The target is a bacterial SMP-30/gluconolactonase/LRE-like region domain-containing protein: MDRYEGKRLNRPNDVVCKSDGSLWFTDPGLRVPLAERELPYAGVYRIAADGVVTLMADCEYPNGLAFSPDERTLYVANTRWTAYIHAFELDAAGKVLRRRIFADMSSDEPDGVPDGMKVDVEGRVYCTGPGGTWVFAADGRRLGIIRTPEIPANLAFGGPDLKTLFFTARTSIYTLRVTTPGQPHPWYRVRKG

The starting binder is a nanobody: QVQLQESGGGLVQPGGSLRLSCSASGSISMIYSMGWYRQALGKQRELVANINYRGIPDYIDSVKGRFTISRDNAKNMVYLQMNSLKPEDTAVYFCNALVILDLKTGEYDYYWGQGTQVTVSS

Structure prediction before any mutation:
């Protein structure tokens, strides 16, 4: 579902929905020729329910993004020129209060860059990257790397219990059963805070 | 507060060389990465070269083989050696840094220099 119809974007890499109905997306800028760029900066953007677009934070090369379970932190993968994950701490209105390096993803692995990202209900951060999909605890400690035959570009939690990880790679989709479910899409959680 | 100061710009003929320098000073816990952006007249600012805290460089394709970025962590300096300069390299060059402000939390911000003009003209 594309909620941005009628508004030209540079070539958004990823998008997430927040529980307040706003949409948050990354636009790296570098994938769209300069003559076609309509937004001034690579960064994280927010579309309010009324359609107003705001730049929330500038980034080097933002890609995958995902909220923490309480939506007080937004994680954003930086694909290049430096491999890391941002953590943006947000107030209740979504204003960025501060920004920090959540995790360094530098590696000697020949293939893979920080790209797709998801967060489970316990706050673990899953980010595709060098050599596979990196898994971090909420405090930024790396728990391990899930290796698949191909390096995936993105992933999703799915299945009826949200305990199946789907990894989307160039030629294949790989799956893995996990013990902690992913977060349900906010659209189906009729919530007010 | 962190301040970045560029130097080394100037006027040079096609095929010539220049070396840009950028120093970082102020309340710095760690410089996570440093780089150079450029902005030609009438164009948007673009990243040219970047080097992370481990010394790993990256470049846009149009400058690969001609430009070399390096850093001196002890002095909080980054350098851009620009060889085989072309008229299309004419721009204001800006130093940029991602600076860790608090190592315990990982809090950071981006900082920019004032820019230094590079003009490549016969």
């Amino acid at each position: 579902m594309d909620r941005y119809e009628g508004k030209r974007l540079n070539r958004p890499n990823d998008v997430v929905c927040k529980s307040d109905g706003s949409l948050w997306f990354t636009d790296p800028g570098l994938r769209v020729p300069l003559a076609e760029r309509e937004l001034p900066y690579a960064g994280v953007y927010r579309i309010a329910a009324d359609g107003v677009v705001t730049l929330m934070a500038d980034c080097e090369y933002p890609n995958g993004l995902a909220f923490s379970p309480d939506e007080r932190t937004l994680y954003v993968a930086n694909t290049r020129w430096t491999a890391y994950i941002h953590a943006f701490e947000l107030d209740a209105a979504g204003k960025v209060l501060r920004r920090r390096i959540f995790a360094d993803m530098s590696s000697d692995e020949p293939d893979g860059v920080p790209d797709g990202m998801k967060v489970d209900v316990e706050g673990r951060v899953y980010c595709t990257g060098p050599g596979g999909t990196w898994v971090f605890a909420a405090d930024g400690r790396r728990l391990g790397i899930i290796r698949t035959p191909e390096i995936p570009a993105n992933l999703a939690f799915g299945g009826p219990d949200l305990k199946t990880l789907f990894f989307t790679a160039r030629t294949s989709i790989y799956t893995l059963r996990v013990t902690t479910p992913g977060q349900p899409h906010p659209w189906y959680r009729v919530r007010k805070g | 507060q962190v301040q970045l100061q560029e130097s080394g710009g100037g006027l040079v003929q096609p095929g010539g060389s220049l070396r840009l320098s950028c120093s970082a000073s102020g309340s710095i816990s760690m410089i996570y990465s440093m780089g150079w952006y450029r902005q030609a007249l009438g164009k948007q600012r673009e990243l040219v070269a970047n080097i992370n805290y481990r010394g790993i460089p990256d470049y846009i394709d149009s400058v690969k083989g001609r430009f070399t970025i390096s850093r001196d962590n002890a002095k909080n300096m980054v350098y851009l050696q620009m060889n085989s300069l072309k008229p299309e390299d004419t721009a204001v060059y800006f130093c940029n840094a991602l600076v860790i402000l608090d190592l315990k939390t990982g809090e950071y911000d981006y900082y920019w220099g004032q820019g230094t003009q590079v003009t490549v003209s016969s």

Both chains are numbered sequentially, with no antibody scheme. The site spans target strands carrying Asp58, Tyr84, His86, Arg98 to Ile101 and Asp104, and loops carrying Glu60, Arg80, Trp81 and Thr82. All structures and changes in binding here come from computation, not measurement. Every replacement is made in the binder and compared with the reference, the best design so far.

## Round 1

We begin with aspartate 58 to valine and tyrosine 108 to asparagine. Binder Asp58 rests against target Trp81. Tyr108, in CDR3, lies along target Arg99 to Ile101, hydrogen bonds to His86 and Arg99, and pairs its backbone with Arg99.

The pair is predicted to be very harmful. No reliable pose emerges, perhaps because asparagine cannot cover the ring's footprint, though either change could be responsible.

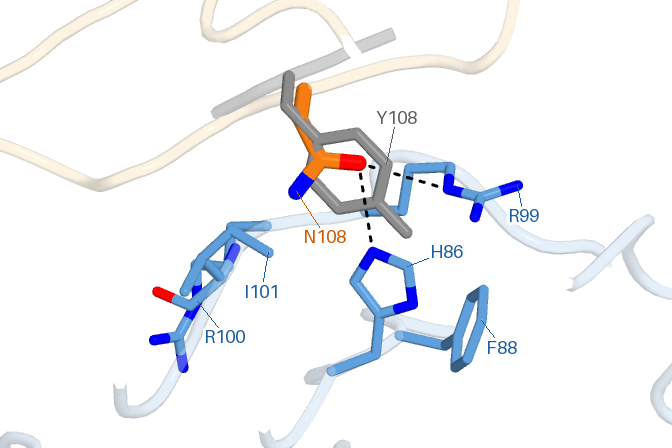
Tyrosine 108 to asparagine near target His86 and Arg99, with the old side chain gray, the new orange and target residues blue. Each close-up shows one of several predicted models, with close polar atoms joined by dashes; the discussion ignores those that don't recur across predictions.

## Round 2

Next come tyrosine 59 to isoleucine and tyrosine 108 to leucine. Tyr59, in CDR2, only grazes target Arg80 and Trp81.

This design ranks far lower, with its placement uncertain. Leucine is hydrophobic but lacks a flat ring and hydroxyl, which may matter at 108.

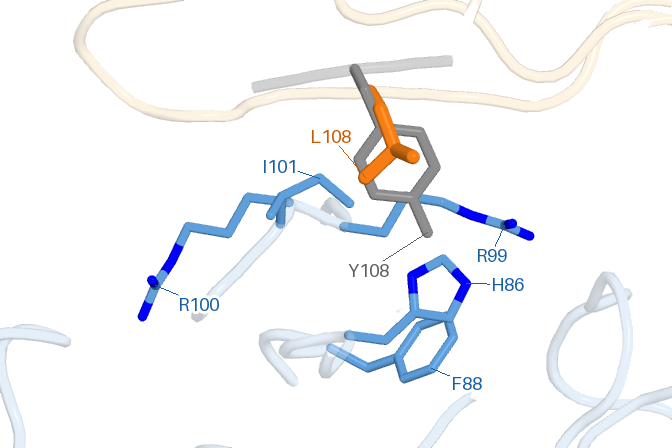
Tyrosine 108 to leucine, beside target His86, Phe88 and Arg99.

## Round 3

We change tyrosine 32 to phenylalanine, tyrosine 59 to glutamate and threonine 105 to arginine. Tyr32, in CDR1, touches target Thr82 and Tyr84 and hydrogen bonds to Asp104; Thr105 brushes target Arg100.

The variant comes out behind in the prediction. Phe32 trades the hydrogen bond for wider packing, Glu59 finds no steady partner, and Arg105 approaches target Arg98, where repulsion may contribute.

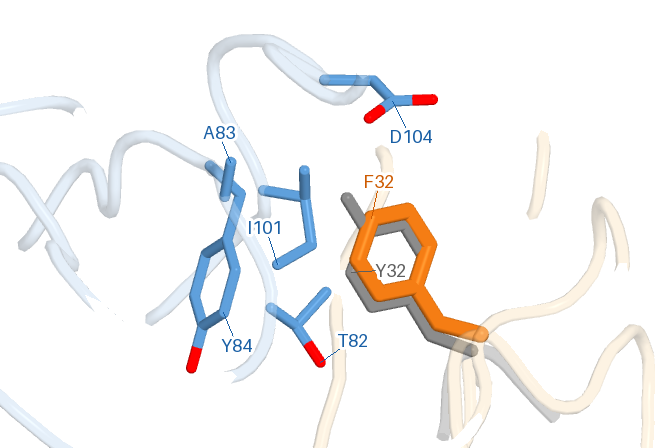
Tyrosine 32 to phenylalanine, among target Thr82, Tyr84, Ile101 and Asp104.

## Round 4

Now take tyrosine 59 to phenylalanine, leucine 98 to tyrosine and glutamate 107 to glutamine. In CDR3, Leu98 nestles against target Tyr84 and Ile101, and Glu107 against Arg98.

These are computed to be strongly unfavorable, leaving no trustworthy pose. Crowding at 98 or lost charge at 107 could explain it.

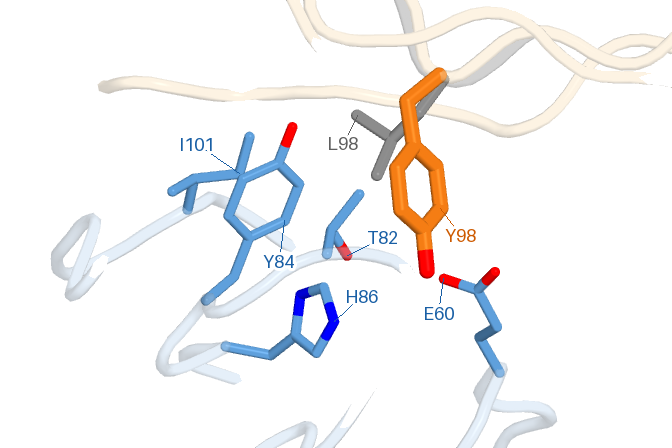
Leucine 98 to tyrosine, near target Tyr84 and Ile101.

## Round 5

The replacements are tyrosine 32 to arginine, arginine 54 to alanine and tyrosine 108 to phenylalanine. Arg54, in CDR2, lightly contacts target Ser106.

The design ranks lower. Arg32 forms a salt bridge with target Asp104, and Ala54 makes no lasting contact. Phe108 keeps the packing and backbone pairing but loses its side-chain hydrogen bonds, a plausible cost, and several contacts elsewhere disappear.

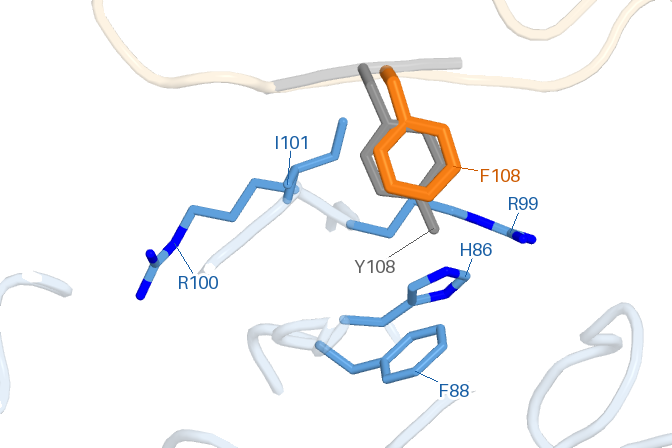
Tyrosine 108 to phenylalanine, against target His86 and Arg99 to Ile101.

## Round 6

Here we have isoleucine 100 to leucine and tyrosine 110 to phenylalanine, both in CDR3. Ile100 meets target Ile101; Tyr110 touches target Asp58, Glu60 and Arg99 and hydrogen bonds to Tyr84.

The pair is predicted to be harmless, and the reference stays. Leu100 only skims target Ile101, while Phe110 retains target Asp58 and Arg99. The hydroxyl at 110 seems dispensable.

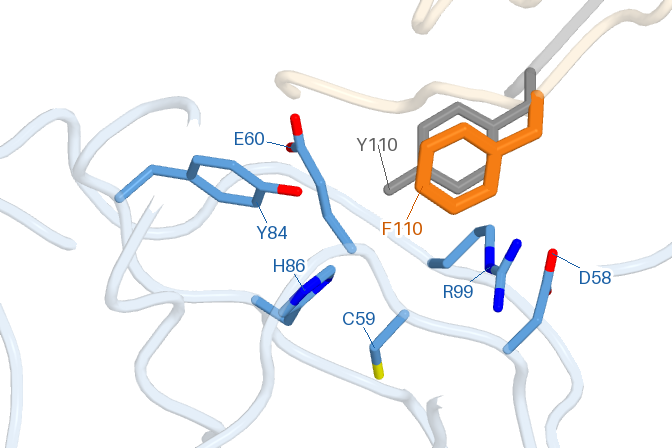
Tyrosine 110 to phenylalanine, near target Asp58, Glu60 and Arg99.

## Round 7

In CDR2, we try asparagine 50 to glycine and tyrosine 53 to threonine. Asn50 touches target Trp81 and hydrogen bonds to Thr82; Tyr53 leans on target Asp104 and hydrogen bonds to it.

The result ranks about level, so nothing carries forward. Both positions lose most or all contact, but binder Tyr32 gains target Ile101 and binder Asn52 gains Thr82, possibly compensating.

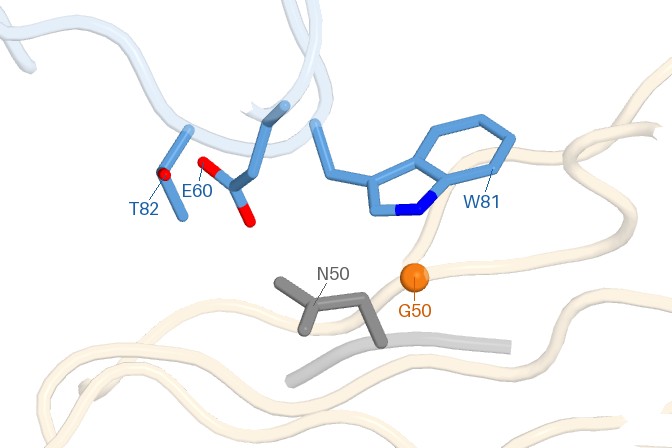
Asparagine 50 to glycine, beside target Trp81 and Thr82.

## Round 8

This round combines arginine 54 to glycine with aspartate 58 to threonine, altering the binder's contacts with target Ser106 and Trp81.

It falls far behind in the prediction, without a dependable pose. Binder Asp58 may matter, or glycine may loosen CDR2.

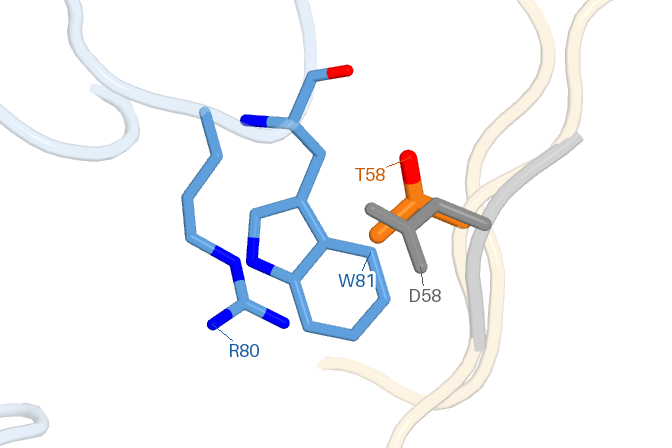
Aspartate 58 to threonine, laid onto the earlier pose near target Arg80 and Trp81.

## Round 9

We pair arginine 54 to valine, near target Ser106, with tyrosine 108 to phenylalanine, along the Arg99 strand.

This is computed to be unfavorable. Val54 has no steady contact, and Phe108 again packs without its hydroxyl. That loss may be the cause, but both Phe108 designs also lack Arg54.

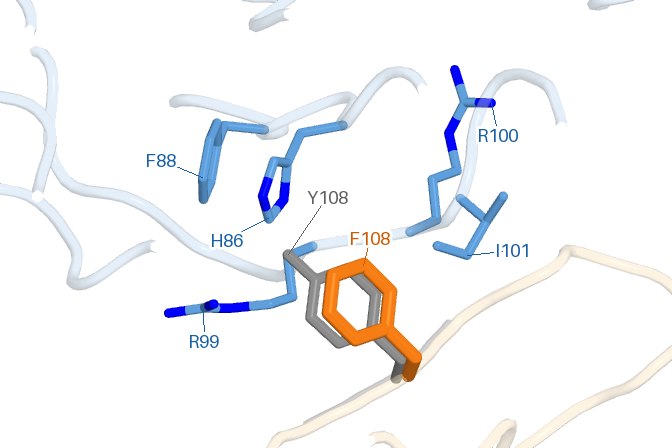
Tyrosine 108 to phenylalanine, with target His86, Phe88 and Arg99.

## Round 10

Now we make tyrosine 32 to phenylalanine and tyrosine 110 to lysine. The first tyrosine hydrogen bonds to target Asp104; the second lies against target Asp58, Glu60 and Arg99.

The design ranks higher, and both replacements enter the reference. Phe32 spreads across target Thr82, Tyr84, Ile101 and Asp104. Lys110 forms salt bridges with target Asp58 and Glu60, an attraction that probably outweighs repulsion from nearby Arg99, although neither replacement is tested alone. Binder Tyr108 loses its side-chain hydrogen bond to target Arg99.

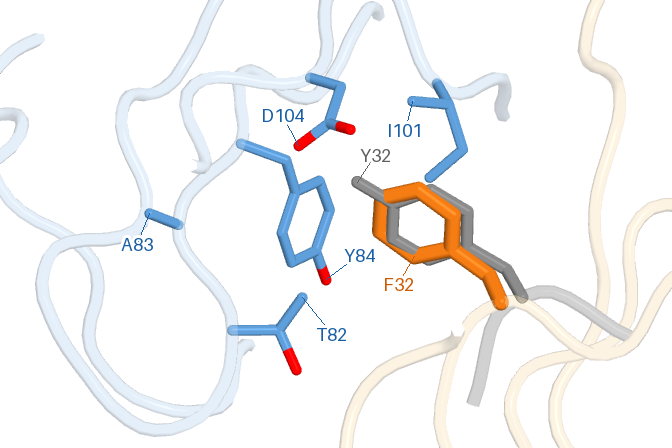
Tyrosine 32 to phenylalanine, with target Thr82, Tyr84, Ile101 and Asp104.

## Round 11

Next are tyrosine 53 to glutamate, isoleucine 100 to valine and glycine 106 to glutamate. Tyr53 contacts target Asp104, while Ile100 touches target Ile101 and Gly106, in CDR3, pairs with its backbone.

The set is predicted to be harmful. Glu106 preserves the pairing, but Val100 loses contact. Glu53 hydrogen bonds to target Tyr84 yet sits near Asp104, which likely repels it.

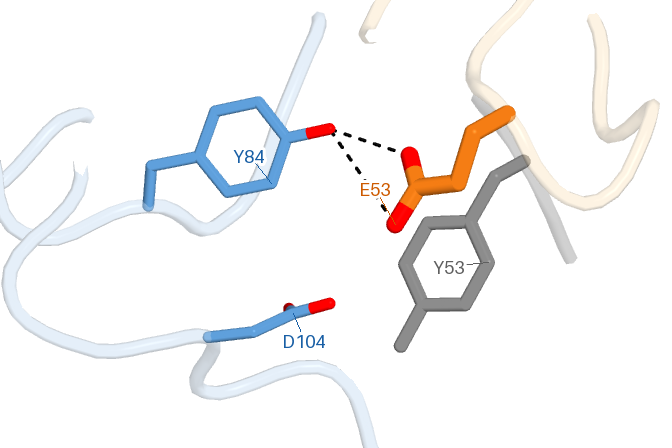
Tyrosine 53 to glutamate, near target Tyr84 and Asp104.

## Round 12

Consider tyrosine 108 to glutamine and aspartate 109 to serine. Both old residues engage target Arg99, Asp109 through a salt bridge.

The variant ranks much lower and cannot be placed with confidence. Removing both ring and charge probably undermines the hold on this strand.

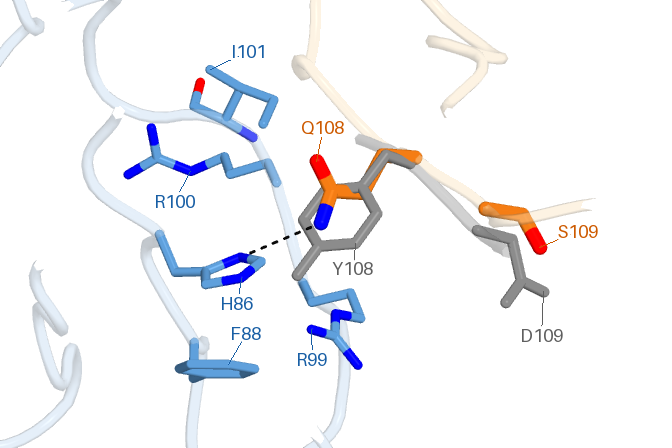
Tyrosine 108 to glutamine and aspartate 109 to serine, near target His86 and Arg99.

## Round 13

We turn to phenylalanine 32 to leucine and asparagine 50 to leucine. Phe32 covers the patch around target Tyr84; Asn50 hydrogen bonds to target Thr82 and the Trp81 backbone.

The prediction comes out about even, and the reference stands. Leu32 retains target Tyr84 and Ile101, and Leu50 touches target Glu60 and Trp81. Hydrophobic contact apparently suffices here.

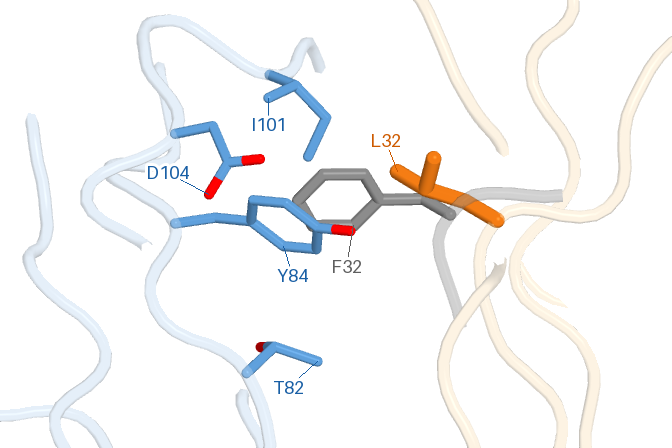
Phenylalanine 32 to leucine, beside target Tyr84 and Ile101.

## Round 14

The replacements are glycine 106 to tyrosine and tyrosine 108 to histidine, whose backbones pair with target Ile101 and Arg99, respectively.

They are computed to be highly unfavorable. Both pairings survive, and Tyr106 adds contact with target Ile101. His108 still packs but misses the hydrogen bond to target His86. These contacts hardly explain so large a drop.

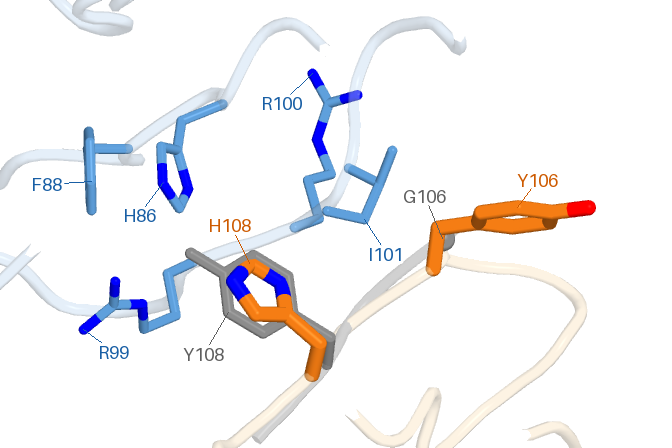
Glycine 106 to tyrosine and tyrosine 108 to histidine, along target Arg99 to Ile101.

## Round 15

We try phenylalanine 32 to tyrosine, serine 33 to glycine and tyrosine 108 to serine. Phe32 and Ser33 both touch target Thr82, while Tyr108 covers the Arg99 strand.

This comes out far behind in the prediction. Tyr32 regains its hydrogen bond to target Asp104, Gly33 loses contact, and Ser108 keeps only the backbone pairing. The missing ring is the likeliest cause.

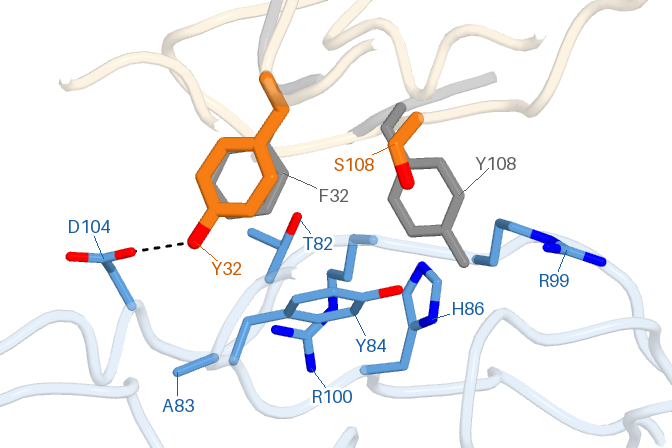
Phenylalanine 32 to tyrosine and tyrosine 108 to serine, with target Tyr84, His86, Arg99 and Asp104.

## Round 16

Here phenylalanine 32 to isoleucine accompanies tyrosine 108 to histidine. Both old rings touch target Ile101.

The pair is predicted to be severely harmful, and no convincing pose appears. Histidine, shared with round 14, seems a poor substitute at 108.

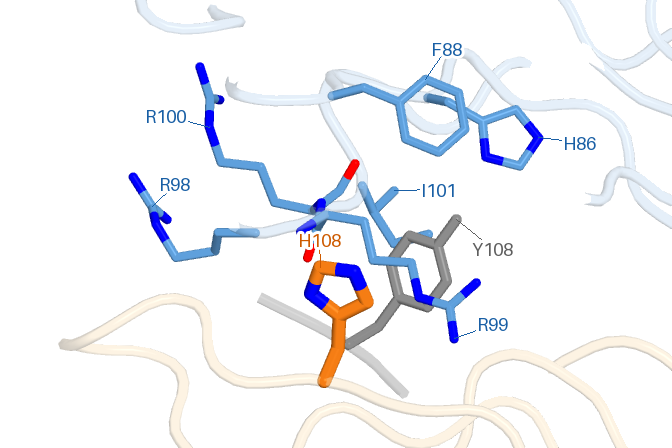
Tyrosine 108 to histidine, laid onto the earlier pose near target His86 and Arg99.

## Round 17

Next come tyrosine 108 to isoleucine and lysine 110 to serine. Tyr108 hydrogen bonds to target His86, and Lys110 bridges target Asp58 and Glu60.

The design ranks far lower, its pose unresolved. Neither new side chain can supply those interactions, which probably explains it.

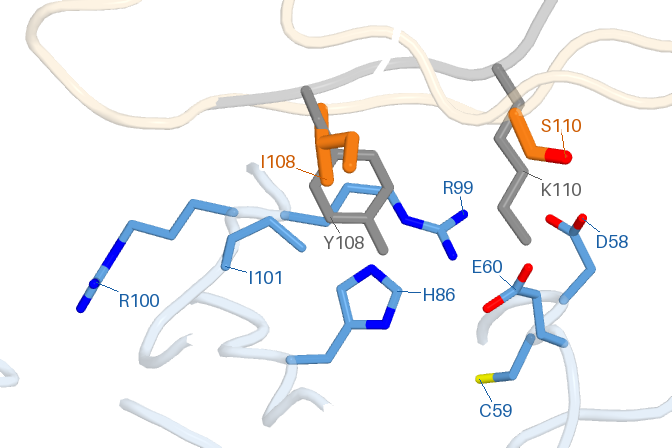
Tyrosine 108 to isoleucine and lysine 110 to serine, near target Asp58, Glu60 and His86.

## Round 18

We make serine 29 to proline, tyrosine 53 to phenylalanine and glycine 106 to asparagine. Ser29, in CDR1, has no steady target contact; Tyr53 hydrogen bonds to target Asp104, and Gly106 to the Ile101 backbone.

The combination is predicted to be helpful and becomes the reference. Asn106 keeps the pairing and adds packing and another hydrogen bond to target Ile101's backbone. Phe53 still rests on target Asp104, and Pro29, without contact, may stiffen its loop. Any of the three could contribute.

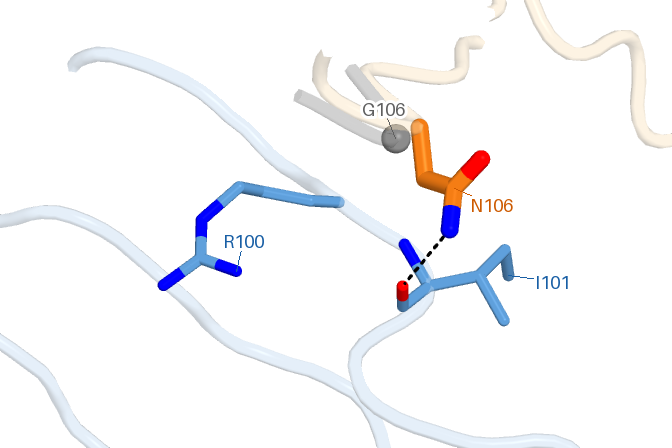
Glycine 106 to asparagine, beside target Arg100 and Ile101.

## The final design

The best design overall carries Pro29, Phe32, Phe53, Asn106 and Lys110, and ranks far higher than the start, with a confidently predicted interface: QVQLQESGGGLVQPGGSLRLSCSASGSIPMIFSMGWYRQALGKQRELVANINFRGIPDYIDSVKGRFTISRDNAKNMVYLQMNSLKPEDTAVYFCNALVILDLKTNEYDKYWGQGTQVTVSS

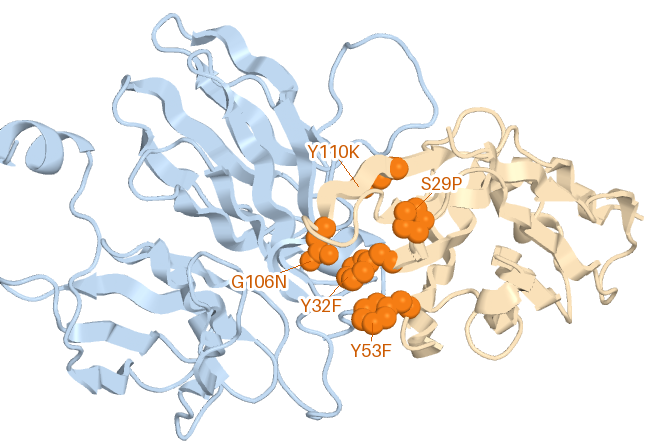
The final complex, target pale blue and binder pale orange, with side chains that differ from the start as orange spheres.

What does this target want? The predictions favor a CDR3 that pairs its backbone with target Arg99 and Ile101, with tyrosine at 108 covering that strand and reaching His86. Every design replacing it ranks lower, least severely with phenylalanine, though always alongside other changes.

They also favor lysine at binder 110 facing target Asp58 and Glu60, asparagine at 106, and hydrophobic side chains at 32 and 98 over target Tyr84 and Ile101. Binder Asp58, which ends up salt-bridged to target Arg80 and touching Trp81, looks worth keeping, as does Arg54, salt-bridged to target Asp104. Positions 50 and 53 appear more forgiving. The predictions argue against losing the ring at 108 and, more tentatively, against enlarging Leu98 or placing like charges beside target Arg98 and Asp104.